Student: The target is a type II toxin-antitoxin system HicB family antitoxin from Hyphomicrobiales, possibly one domain of it: MSRIEWRQDHVAGVPLNRHVGFVGCIEVGSVAYDGSNRFWIWSTPLQEDAWGYGPTEQAARAALEFWLASWLENFRPFFQADGTPPA
The starting nanobody, numbered sequentially, is: QVQLVESGGGLVQAGGSLRLSCAASGSTFSNNAMGWYRQAPGKERELVAAINSRGYPSYADSVKGRFTISRDNAKNTVYLQMNSLKPEDTAVYYCNFLRKVTLGGETTYDVYWGKGTPVTVSS

Tutor: All structures and binding effects here are predicted from modelled interfaces, not measured.

Student: The binder's Asn31, in CDR1, hydrogen-bonds to target Glu48 and Trp51 and rests against that tryptophan. What does phenylalanine in its place do to binding strength?

Tutor: Predicted strength decreases. Phe31 lies against target Asp49, but its ring cannot make those hydrogen bonds, and the binder's Lys100 loses its salt bridge to target Glu48. This acidic loop seems to favor polar partners.

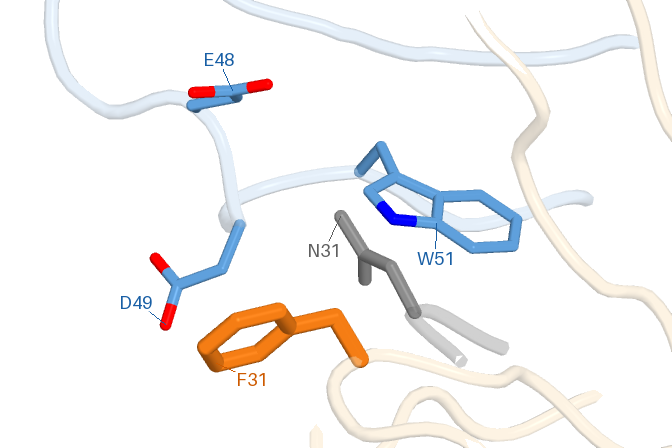
Phenylalanine in place of Asn31 near target Glu48, Asp49 and Trp51, with the old side chain gray, the new one orange and target residues blue. Here and below, any dashes link polar atoms that lie close in one sampled model; a bond that most other predictions lack is treated as absent in the text.

Student: Take tryptophan in place of Ala50, tyrosines in place of Ser53 and Arg54, and histidine in place of Lys100. Ala50 touches target Tyr53, Ser53 has no stable partner, and Arg54 and Lys100 pair with target Asp49 and Glu48. Is this variant worse than the starting design?

Tutor: Yes, it is predicted to be far worse, with no reliable placement on the target. Crowding at position 50 or lost charge pairs could be responsible, but the substitutions cannot be separated.

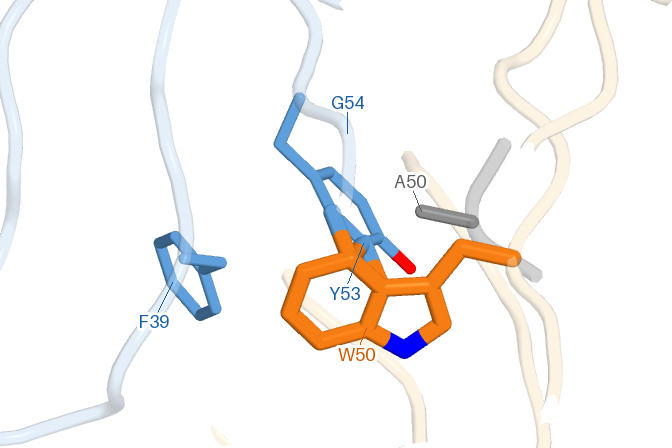
Tryptophan in place of Ala50, with target Phe39, Tyr53 and Gly54.

Student: Tyr109, in CDR3, lies against target Ile41 and Trp51. How would valine in its place change engagement?

Tutor: It weakens predicted engagement. Valine reaches both residues, but probably covers them less fully than a broad aromatic ring.

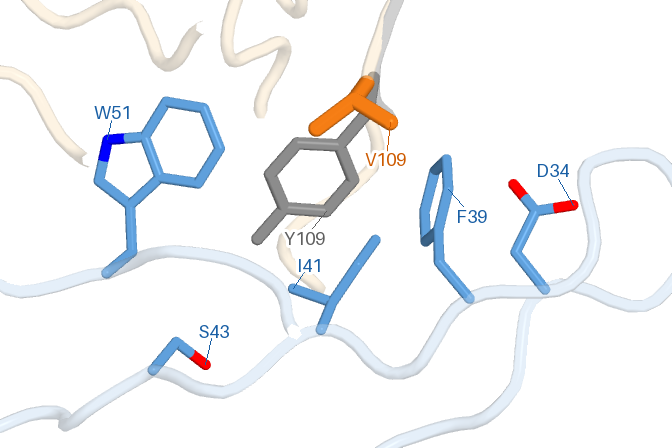
Valine in place of Tyr109, with target Phe39, Ile41 and Trp51.

Student: Consider lysine in place of Asn32, threonine in place of Leu98, leucine in place of Thr102 and arginine in place of Tyr109. Asn32 grazes target Trp51, Thr102 grazes target Glu48, and Leu98 sits against target Phe39, Trp51 and Tyr53, near Tyr109's patch. Is binding improved, impaired or maintained?

Tutor: Likely impaired, severely, and the model finds no convincing complex. Putting polar side chains against that hydrophobic surface may be costly, though no single substitution can be blamed.

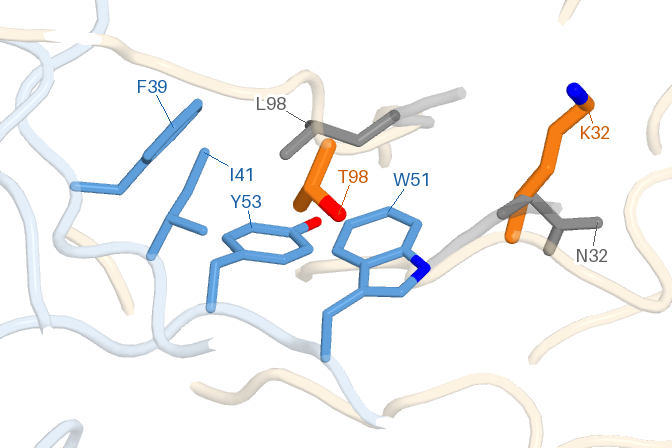
Threonine in place of Leu98 and lysine in place of Asn32, laid onto the earlier pose beside target Phe39, Trp51 and Tyr53.

Student: In CDR2, Ser53 has no stable partner, while Tyr56 leans on target Phe66 and Trp67. Can arginine in place of Ser53 with proline in place of Tyr56 out-bind the starting design?

Tutor: Yes, by prediction it can, and this becomes the current lead. Pro56 meets Ala63 and Phe66 on the target's helix, and the binder's Arg54 settles against target Asp49. Arg53 finds no lasting contact, and which substitution helps is unclear.

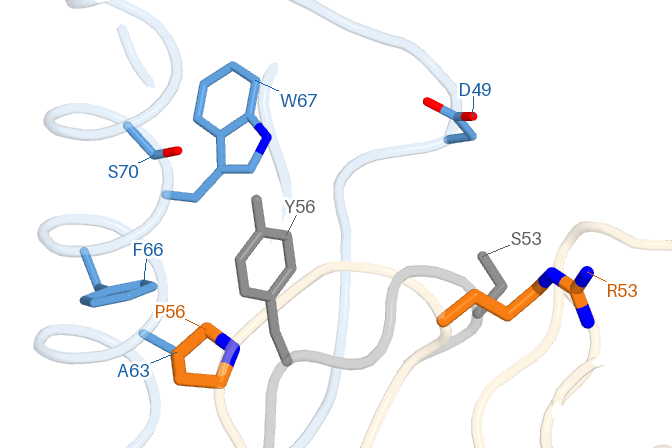
Proline in place of Tyr56 and arginine in place of Ser53, with target Asp49, Ala63, Phe66 and Trp67.

Student: Ser58 only brushes target Tyr53, Gly54, Pro55 and Ala59. Is threonine in its place a good idea or a bad one?

Tutor: Neither, really. Predicted binding holds about steady, so the current lead stays. Thr58 hydrogen-bonds to the backbone of target Tyr53 and nestles against Gly54 and Ala59, but added contacts need not bring a gain.

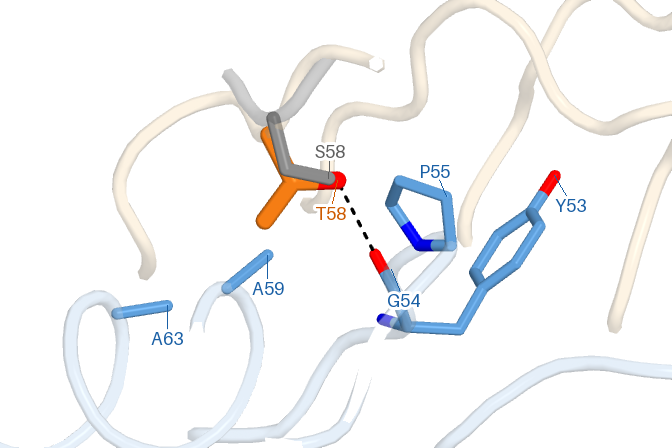
Threonine in place of Ser58, with target Tyr53, Gly54, Pro55 and Ala59.

Student: Asn96 both hydrogen-bonds to target Tyr53 and presses against it. What is the impact of tryptophan in its place?

Tutor: Predicted binding strength falls sharply, and no dependable pose emerges. The bulky indole probably takes up room that the target's tyrosine needs.

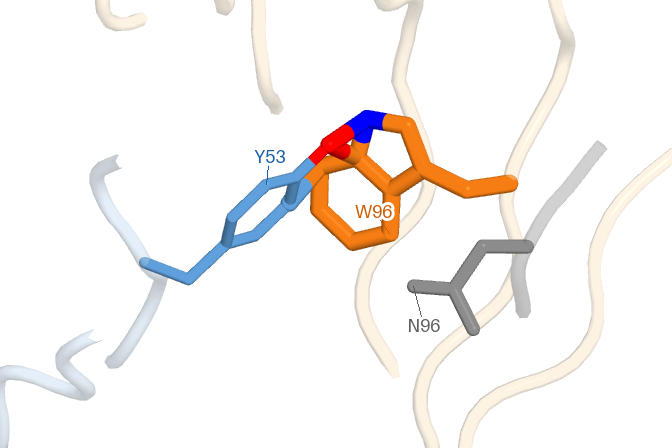
Tryptophan in place of Asn96, with target Tyr53.

Student: Val111 rests on target Asn37 and Phe39. Is a variant with alanine in its place worse than the current lead?

Tutor: Yes, it is worse in the model. Ala111 hardly reaches target Asn37 and misses Phe39. The binder's Ala60 and Asn96 also lose their packing against target Pro55 and Tyr53, so the valine may help seat the wider interface.

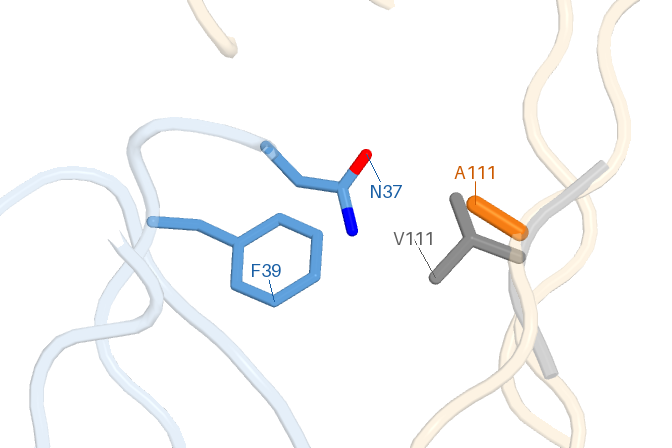
Alanine in place of Val111, with target Asn37 and Phe39.

Student: Met34 makes only glancing contact with target Tyr53. How would isoleucine in its place affect engagement?

Tutor: Modelled engagement weakens. Ile34 is just as marginal a contact, and the binder's Asn96 even gains a backbone hydrogen bond with that tyrosine, so the contacts don't explain the loss.

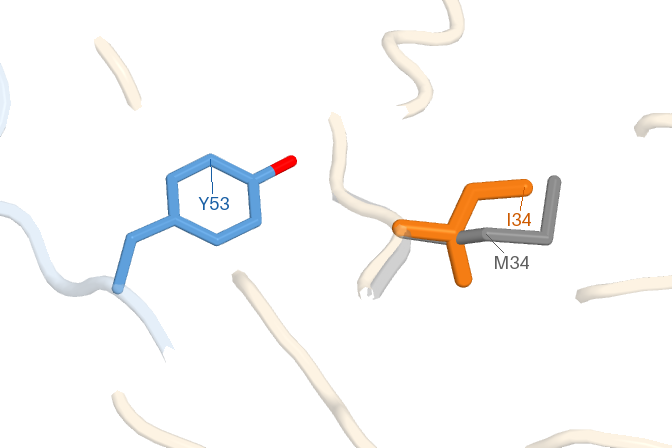
Isoleucine in place of Met34, with target Tyr53.

Student: Now take isoleucine in place of Thr28, serine in place of Arg54, threonine in place of Ser58 and valine in place of Thr108. Arg54 forms a salt bridge with target Asp49, Ser58 skims the stretch around target Gly54, and the other two have no regular contact. What is your estimate?

Tutor: Binding likely improves, and all four are carried into the current lead. Thr58 bonds to the backbone of target Tyr53 and fits against Tyr53, Gly54 and Ala59, while the others have no steady partner. Threonine alone only tied, so the gain has no clear source, but the Asp49 salt bridge appears dispensable.

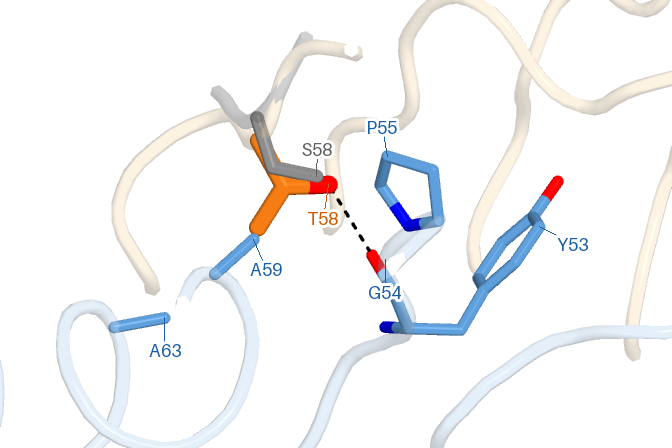
Threonine in place of Ser58 in the combined variant, with target Tyr53, Gly54 and Ala59.

Student: Ala50 and Leu98 both touch target Tyr53, and Leu98 also meets target Phe39 and Trp51. Can lysine in place of Ala50 with phenylalanine in place of Leu98 beat the current lead?

Tutor: No, it is predicted to fall far short, without a trustworthy docking position. Both side chains grow and one adds charge, so either might disrupt the fit around the target's aromatic rings.

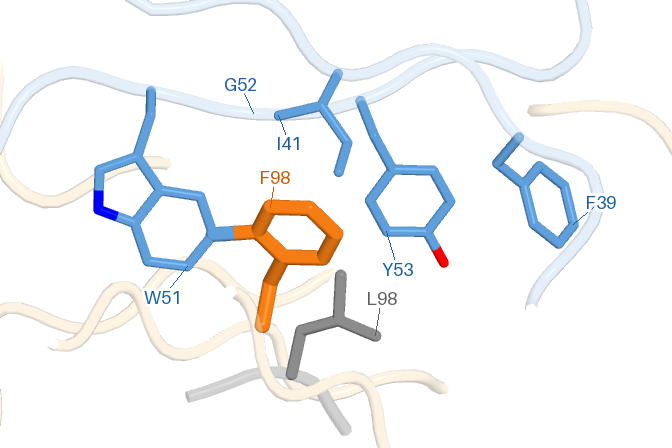
Phenylalanine in place of Leu98, with target Phe39, Trp51 and Tyr53.

Student: What about glutamine in place of Arg99, isoleucines in place of Val101 and Leu103, and arginine in place of Tyr109? Only Tyr109 has steady partners, target Ile41 and Trp51. Good idea or bad?

Tutor: Predicted affinity drops. Arg109 keeps both partners and the other three still have none, but the binder's Lys100 loses its salt bridge to target Glu48. Arginine may suit this hydrophobic patch poorly, or the other substitutions may reshape CDR3.

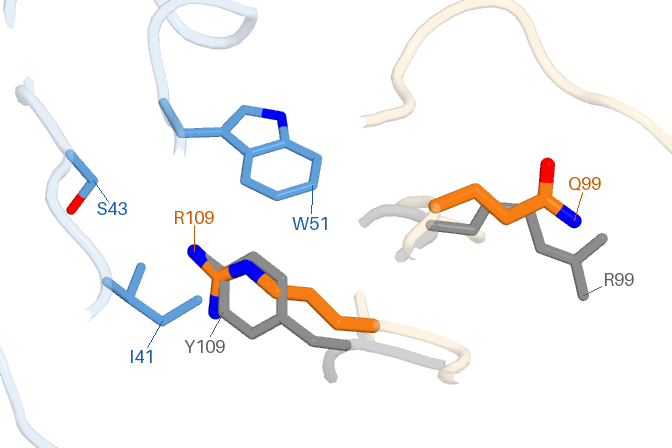
Arginine in place of Tyr109 and glutamine in place of Arg99, with target Ile41, Ser43 and Trp51.

Student: What does leucine in place of Tyr109 do by itself, at that contact with target Ile41 and Trp51?

Tutor: Computed binding strength decreases greatly. Leu109 keeps target Trp51 but trades Ile41 for Phe39, and the binder's Asn31 and Lys100 lose their bonds to target Glu48. Together with valine and arginine, this suggests that the tyrosine's shape matters beyond its hydrophobicity.

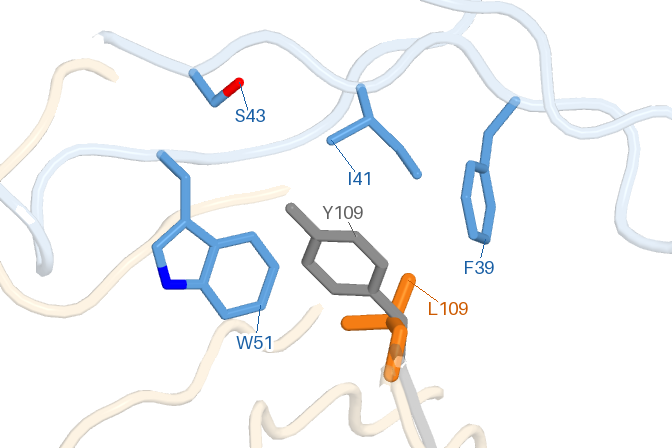
Leucine in place of Tyr109, with target Phe39, Ile41 and Trp51.

Student: Pro56 sits against target Ala63 and Phe66. Is a variant with tyrosine back in its place worse than the current lead?

Tutor: No, it is predicted to be better, and it becomes the current lead. Tyr56 touches the same residues, perhaps covering more of the helix. The binder's Met34 gains a backbone hydrogen bond with target Tyr53, and Val111 gains packing against target Phe39. The earlier gain may therefore have come from Arg53, though the surrounding sequence has since changed.

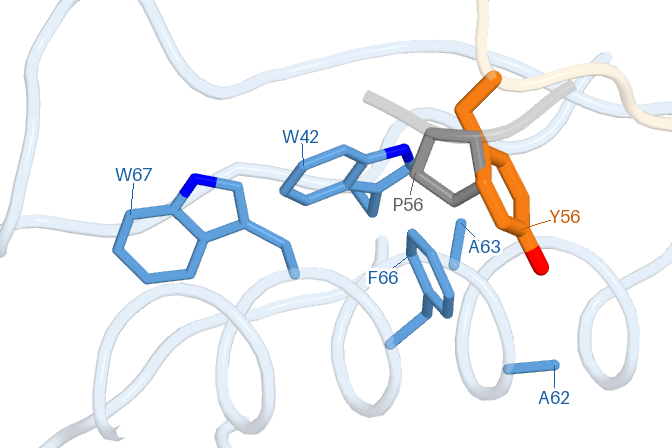
Tyrosine in place of Pro56, with target Ala63, Phe66 and Trp67.

Student: Gly35 hydrogen-bonds through its backbone to target Tyr53. How would leucine in its place alter engagement?

Tutor: Predicted engagement weakens drastically, leaving no credible bound arrangement. Lacking a side chain, glycine probably leaves space for the tyrosine that leucine would fill.

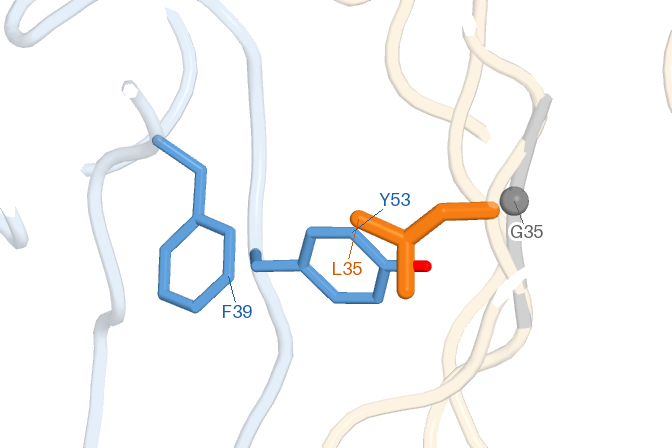
Leucine in place of Gly35, laid onto the earlier pose beside target Phe39 and Tyr53.

Student: Would leucine in place of Val111, against target Asn37 and Phe39, improve, impair or maintain binding?

Tutor: It likely impairs it, by a wide margin. Leu111 retains both contacts, but the binder's Met34 loses its backbone bond with target Tyr53. Since alanine also fared worse, the site seems to fit valine's size and branching.

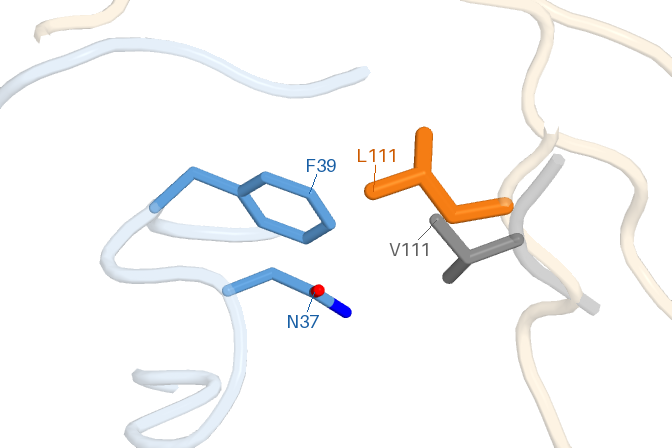
Leucine in place of Val111, with target Asn37 and Phe39.

Student: Which design comes out best overall?

Tutor: The one carrying Ile28, Arg53, Ser54, Thr58 and Val108, with Tyr56 restored. It is predicted to bind far better than the starting design, with a confidently modelled interface: QVQLVESGGGLVQAGGSLRLSCAASGSIFSNNAMGWYRQAPGKERELVAAINRSGYPTYADSVKGRFTISRDNAKNTVYLQMNSLKPEDTAVYYCNFLRKVTLGGETVYDVYWGKGTPVTVSS

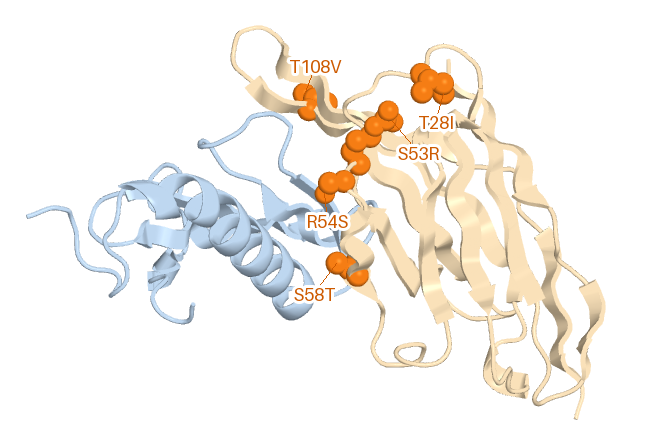
The final complex, with the target pale blue, the binder pale orange and side chains that differ from the start as orange spheres.

Student: What does this target want from a binder?

Tutor: The predictions favor a close fit to the target's strand residues Phe39, Ile41, Trp51 and Tyr53. Around that tyrosine, the binder uses small Ala33, Gly35 and Ala50, with Asn96 for hydrogen bonding and Met34 retained. Leu98, aromatic Tyr109 and compact Val111 cover the neighboring hydrophobic surface.

At the edges, they favor polar Asn31 and positive Lys100 facing target Glu48, and tyrosine at 56 against the target's helix. Thr58 is compatible, and position 54 need not be charged. Framework Tyr37, Glu44, Leu47 and Ala60 also contact the target, but go untested.

The predictions argue against adding bulk around target Tyr53, resizing Val111, replacing the ring of Tyr109 or giving up the polar bonds to target Glu48.